Biochemist: The target is the protein component of ribonuclease P: MGLSFPKKEKLKSKKLIDQLFVEGKSVSNYPIKLIYLKTELPFDVPVQAGFTVPKKNFKSAVKRNRIKRLMRESYRLNKALVFNNSKGSFAFLFLYLGKEMPDYSLVEKNLKAALHKFKKKIEDE

The starting minibinder is: EFSEEEREEIEEAIVQIYIDQADEENGVGLPDLILEEADYRDREALREVIRQKMEKYGIGESLSEAQRERFIDAFARVVRAYAEQ

Structure prediction before any mutation:
Amino acid sequence: MGLSFPKKEKLKSKKLIDQLFVEGKSVSNYPIKLIYLKTELPFDVPVQAGFTVPKKNFKSAVKRNRIKRLMRESYRLNKALVFNNSKGSFAFLFLYLGKEMPDYSLVEKNLKAALHKFKKKIEDE
Amino acid sequence: EFSEEEREEIEEAIVQIYIDQADEENGVGLPDLILEEADYRDREALREVIRQKMEKYGIGESLSEAQRERFIDAFARVVRAYAEQ
């Protein structure tokens, strides 16, 4: 499994995003929240992922983009945790809920923990 | 089960994704366009402009009418945050 984050693994479909709004479930490891939905994907990949940072917590677009980059990098390096899940394919949305700028270590630790919580939750289903 | 606060966080996160997509795909600052057409303190005018932009950019096409109305409320909250910076 590669450590890239190619276009086919990026969440972009408006239909899938609508479905996340309607049916999304979540797990959290503050300051990271993972919103997820088991669904068929337009490509043969186990996950499509997106990342967002609320404007109400960070007015600066530069800061929001930096946080999104930290989350993307953390996910890219740790996605193997969820790519062999055997429970199907998923749409993911990662949300940063912290009010202060994080460093990479804080993001990676908590995003990885959220992925582990996701794995446990889908095993129990 | 989501608390009301959690549900609002998720709704606003989804809105922000759509705003980011409009910027990337169309070069459009969607909140700015909305705020040019409506005073955000006029609730009904703001909601109507949001509906028009959702239709134009294909946002929420899979939502029921009730789901769309709730999404419009979330969208309005996000646009207010842009206006108040």

Structural biologist: Every structure and binding effect we discuss is computed rather than measured.

Biochemist: What do D20L and E84N together do to binding?

Structural biologist: They weaken predicted binding. Binder Asp20, in helix 1, forms a salt bridge with target Lys68, whereas leucine only rests against it. Position 84, in helix 4, has no stable target contact either way. The lost charge pair is the likelier cause, though the substitutions aren't separated.

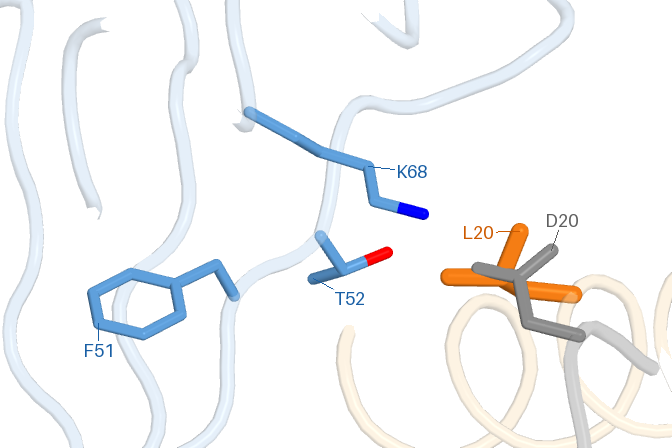
D20L near target Phe51, Thr52 and Lys68, with the old side chain gray, the new one orange and target residues blue. Throughout, dashed lines are the polar contacts of just the one model drawn; the text goes by what most predictions agree on, which may be fewer bonds.

Biochemist: Does F71W reduce binding to the target?

Structural biologist: Yes, predicted binding falls sharply. Both rings contact target Phe21 from helix 4, but with tryptophan, binder Ser62 loses its backbone hydrogen bond to target Asp18, and binder Ile17 loses contact with target Ile17. The larger ring may fit poorly.

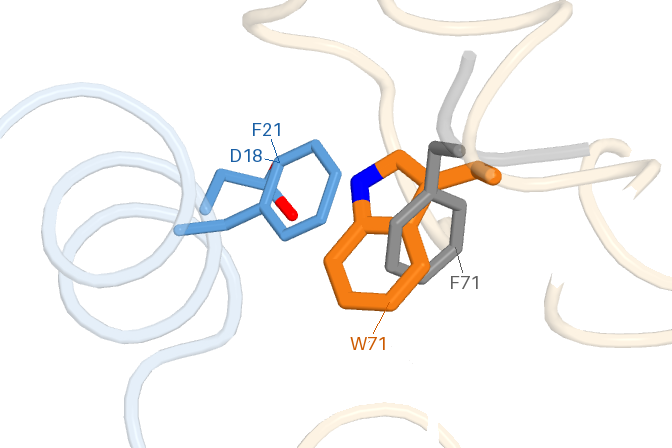
F71W beside target Asp18 and Phe21.

Biochemist: Does E11V make the binder less effective?

Structural biologist: Yes, it is predicted to bind less well. Glutamate and valine both lie against target Phe21 from helix 1, so the contacts don't explain the drop.

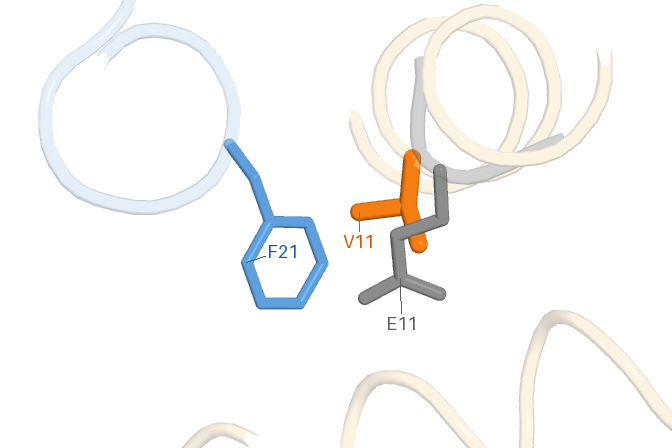
E11V beside target Phe21.

Biochemist: What does F71Y do to binding?

Structural biologist: Nothing notable; predicted binding holds steady. Tyrosine keeps the contact with target Phe21 and hydrogen-bonds to target Asp18. Among other shifts, binder Glu25 gains a salt bridge to target Lys12, while binder Ser62 loses its bond to Asp18. Gains and losses may cancel, and the parent sequence keeps Phe71.

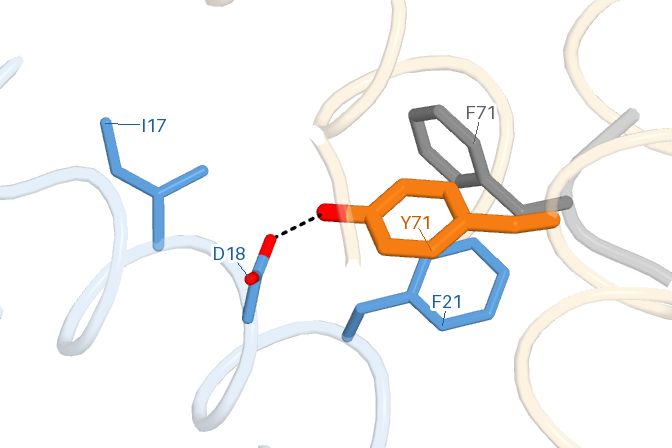
F71Y with target Ile17, Asp18 and Phe21.

Biochemist: Does D20Y reduce binding?

Structural biologist: Yes, in the prediction it does. Tyrosine touches target Thr52 and Lys68 and hydrogen-bonds to the backbone of target Val53, but the salt bridge is gone. As with leucine, this suggests that a negative charge suits Lys68 better than added bulk.

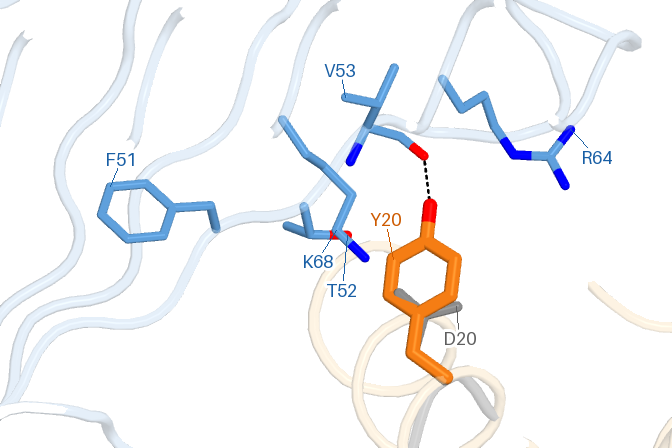
D20Y among target Thr52, Val53, Arg64 and Lys68.

Biochemist: Does Y57H render the binder less effective?

Structural biologist: No, it is predicted to be about equally effective. Either ring, in helix 3, only grazes target Lys14, so little seems at stake. The binder keeps Tyr57.

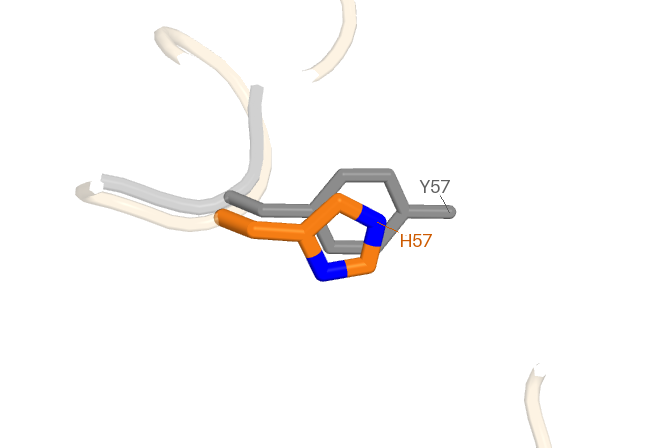
Y57H, with no target residue close enough to draw.

Biochemist: What does L63R do to binding?

Structural biologist: It weakens modelled binding. The binder's loop leucine lies against target Asp18 and Phe21; arginine forms a salt bridge with Asp18 but leaves Phe21. Binder Phe71 also loses Phe21, binder Gln67 loses target Val22, and binder Ser62 loses its bond to Asp18. The charge pair and new helix 1 contacts apparently cannot repay that disruption.

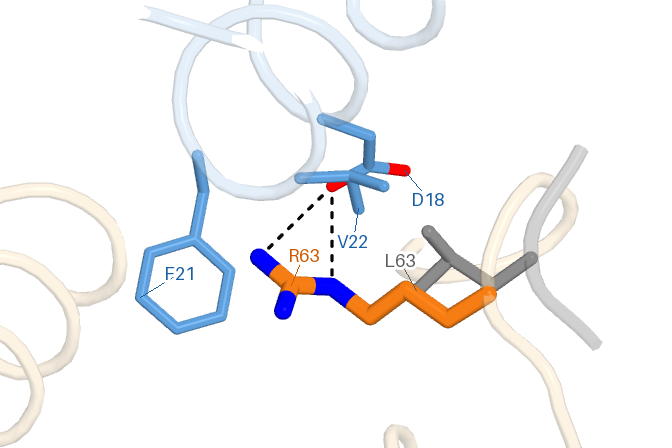
L63R with target Asp18, Phe21 and Val22.

Biochemist: Does G29D reduce binding?

Structural biologist: No, it increases predicted binding, and Asp29 joins the parent sequence. Neither residue at this loop position makes a persistent target contact in this comparison, so direct contacts offer no explanation. General attraction to the lysine-rich target is one possibility.

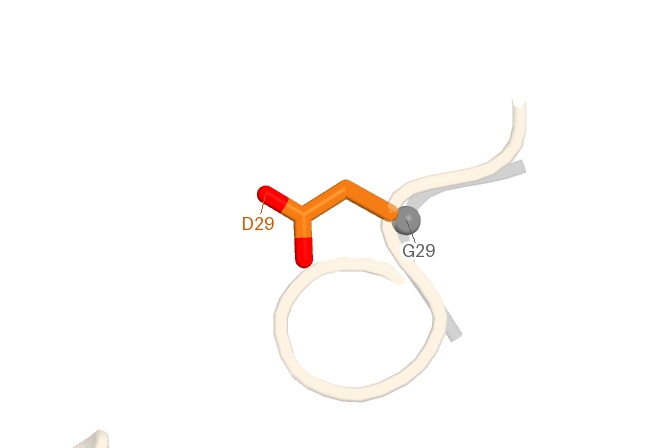
G29D, with no target residue near enough to show.

Biochemist: Does Y82Q make the binder less effective?

Structural biologist: No, predicted binding is about the same. Tyrosine in helix 4 leans on target Lys55; glutamine keeps that contact and adds a hydrogen bond, which may gain little in competition with water. The parent sequence retains Tyr82.

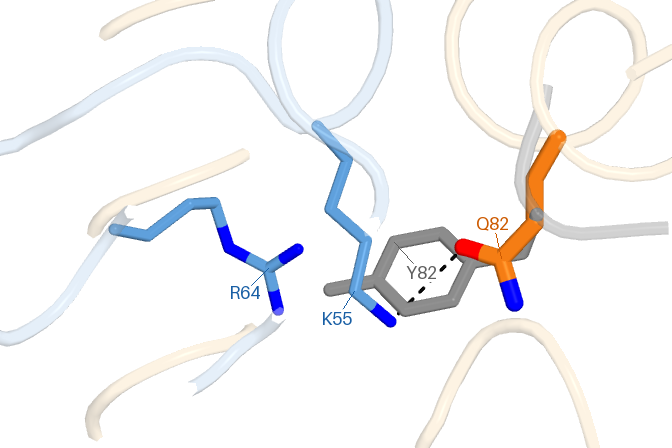
Y82Q near target Lys55 and Arg64.

Biochemist: What does F71W do now that the binder carries Asp29?

Structural biologist: It again greatly weakens predicted binding. Tryptophan still meets target Phe21, and this time no other contacts disappear, so the earlier losses cannot be the whole explanation. Since tyrosine is tolerated, I infer that the site suits a single ring.

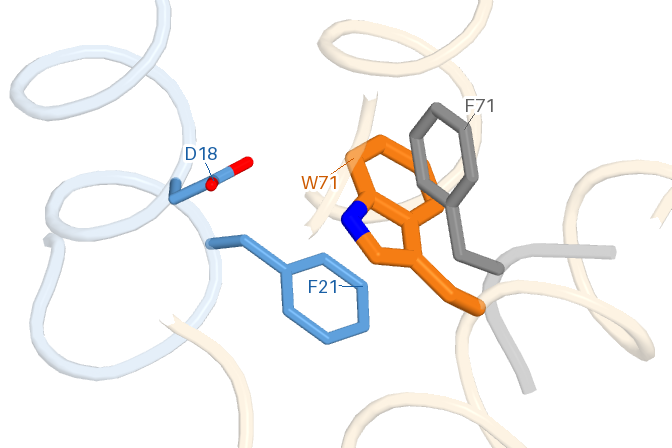
F71W alongside target Asp18 and Phe21.

Biochemist: Does I14V reduce binding?

Structural biologist: No, computed binding improves, and this variant becomes the parent sequence. Like isoleucine, valine in helix 1 nestles against target Ile17, Leu20 and Phe21, while binder Ile10 gains contact with target Lys25. A smaller side chain that remains hydrophobic may let the helix settle better.

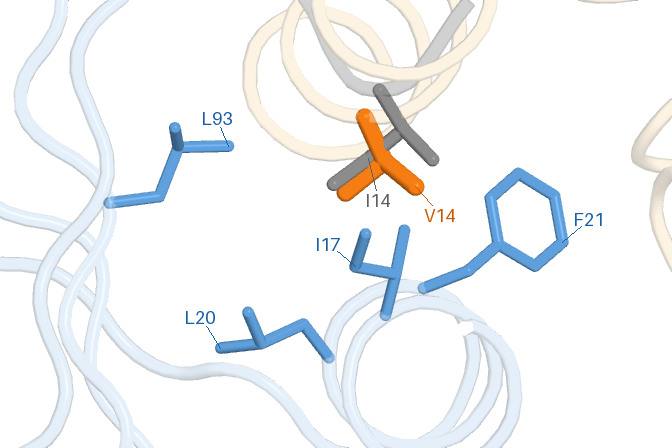
I14V with target Ile17, Leu20, Phe21 and Leu93.

Biochemist: Does V14E render the binder less effective?

Structural biologist: Yes, far less effective by prediction. Glutamate reaches target Leu93 and hydrogen-bonds to the backbone of target Phe21, but gives up target Ile17. Binder Ile10 also loses target Lys25 and Ser26. Burying a charge in this hydrophobic patch is probably costly.

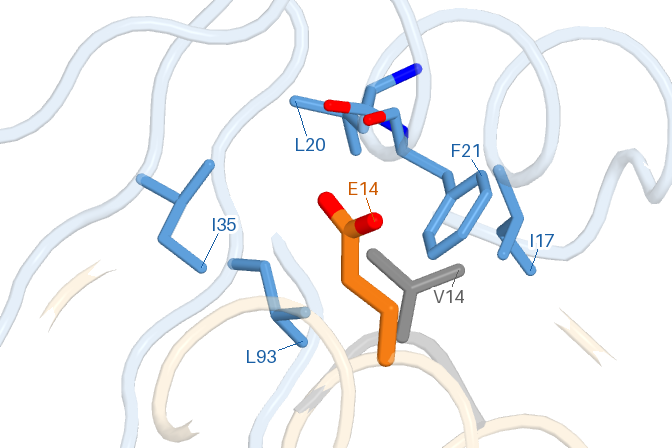
V14E among target Ile17, Leu20, Phe21, Ile35 and Leu93.

Biochemist: What do Q16H and Y18L do together?

Structural biologist: Predicted binding holds steady, and neither helix 1 substitution is kept. His16 still touches target Thr52 and Pro54 but lacks glutamine's hydrogen bond to the target's Lys55 backbone. Leu18 keeps target Ile17 while dropping tyrosine's bonds to target Lys14 and Asp18. Those bonds may be dispensable, although one substitution could mask the other.

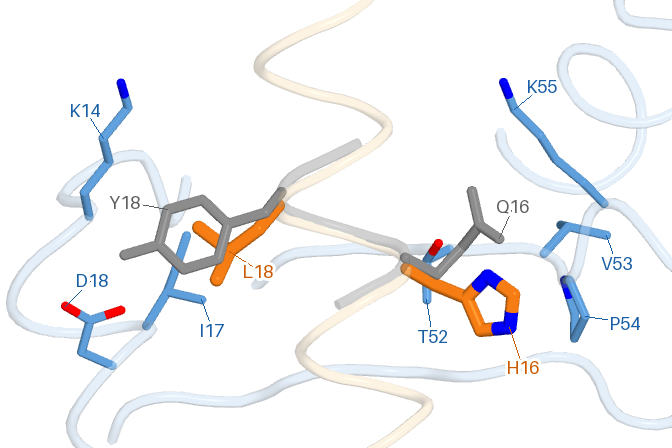
Q16H and Y18L with target Lys14, Ile17, Asp18, Thr52, Pro54 and Lys55.

Biochemist: Does G58E reduce binding?

Structural biologist: No, modelled binding holds. This loop position only brushes target Lys14 with either residue, and no salt bridge forms. The parent sequence keeps Gly58.

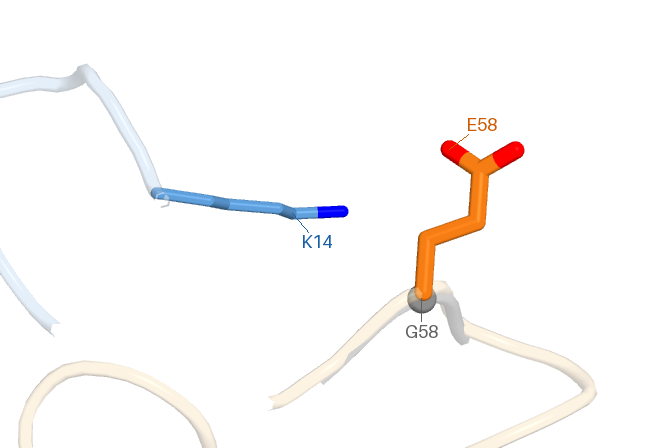
G58E near target Lys14.

Biochemist: Do F2M and P31L make the binder less effective?

Structural biologist: No, it is predicted to be more effective, and both are carried forward. Loop residue 2 skims target Gly24 before and after, with methionine also grazing target Lys25. In helix 2, leucine contacts target Lys55 as proline does. Elsewhere, binder Glu24 gains a salt bridge with target Lys12. That may help, but neither substitution can be credited alone.

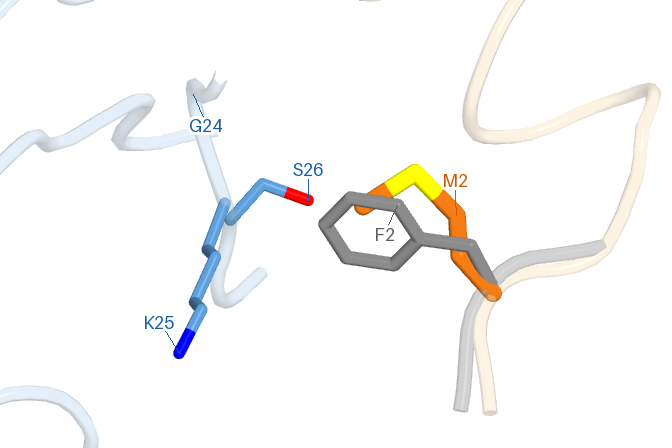
F2M beside target Gly24, Lys25 and Ser26.

Biochemist: What do Q21W and Q85E do to binding?

Structural biologist: Nothing notable is predicted, so neither is kept. In helix 1, Trp21 trades a hydrogen bond to the target's Lys12 backbone for contact with target Lys14. The binder's terminal residue shifts from target Lys56 to Lys59. The backbones of binder Tyr57 and Gly58 gain hydrogen bonds to Lys14, while binder Glu25 loses its salt bridge there, plausibly an even exchange.

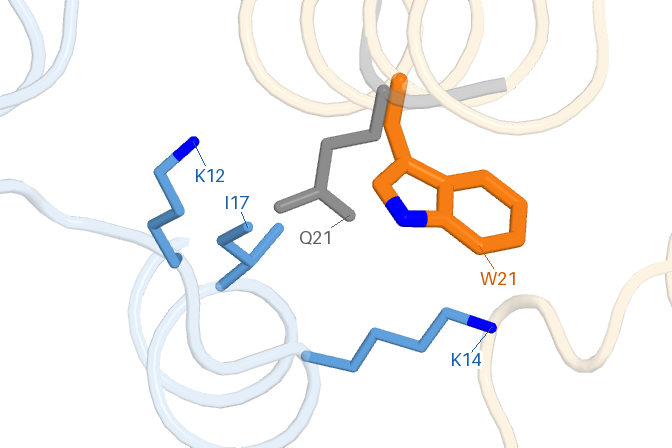
Q21W with target Lys12, Lys14 and Ile17.

Biochemist: Which design is best overall?

Structural biologist: The one carrying F2M, I14V, G29D and P31L, which has a confidently modelled interface and far better predicted binding than the start: EMSEEEREEIEEAVVQIYIDQADEENGVDLLDLILEEADYRDREALREVIRQKMEKYGIGESLSEAQRERFIDAFARVVRAYAEQ

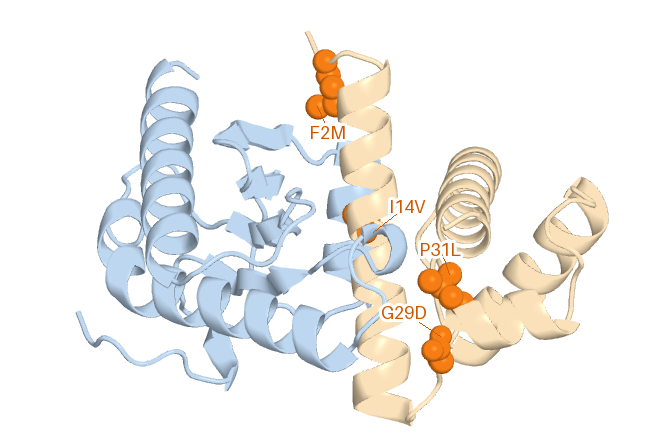
The final complex, with the target pale blue, the binder pale orange and side chains that differ from the start as orange spheres.

Biochemist: So what does this target want from a binder?

Structural biologist: The predictions favor a closely fitted hydrophobic center. Binder Ile10, Ala13, Val14 and Ile17 cover target Ile17, Leu20, Phe21, Ile35, Leu93 and Leu95, with valine preferred to isoleucine at 14. Around target Asp18 and Phe21, they favor binder Glu11, Leu63 and phenylalanine or tyrosine at 71, with the binder's loop backbone at 61 and 62 hydrogen-bonding to Asp18.

They also favor acidic residues facing the surrounding lysines, most clearly binder Asp20 opposite target Lys68. In the final model, binder Glu24, Glu25 and Asp29 pair with target Lys12, Lys14 and Lys55, respectively. Binder positions 57, 58 and 82 tolerate the substitutions tried. The predictions argue against a charge at 14, tryptophan at 71, arginine at 63, valine at 11 and removing the acid at 20, even when the replacement offers new polar contacts.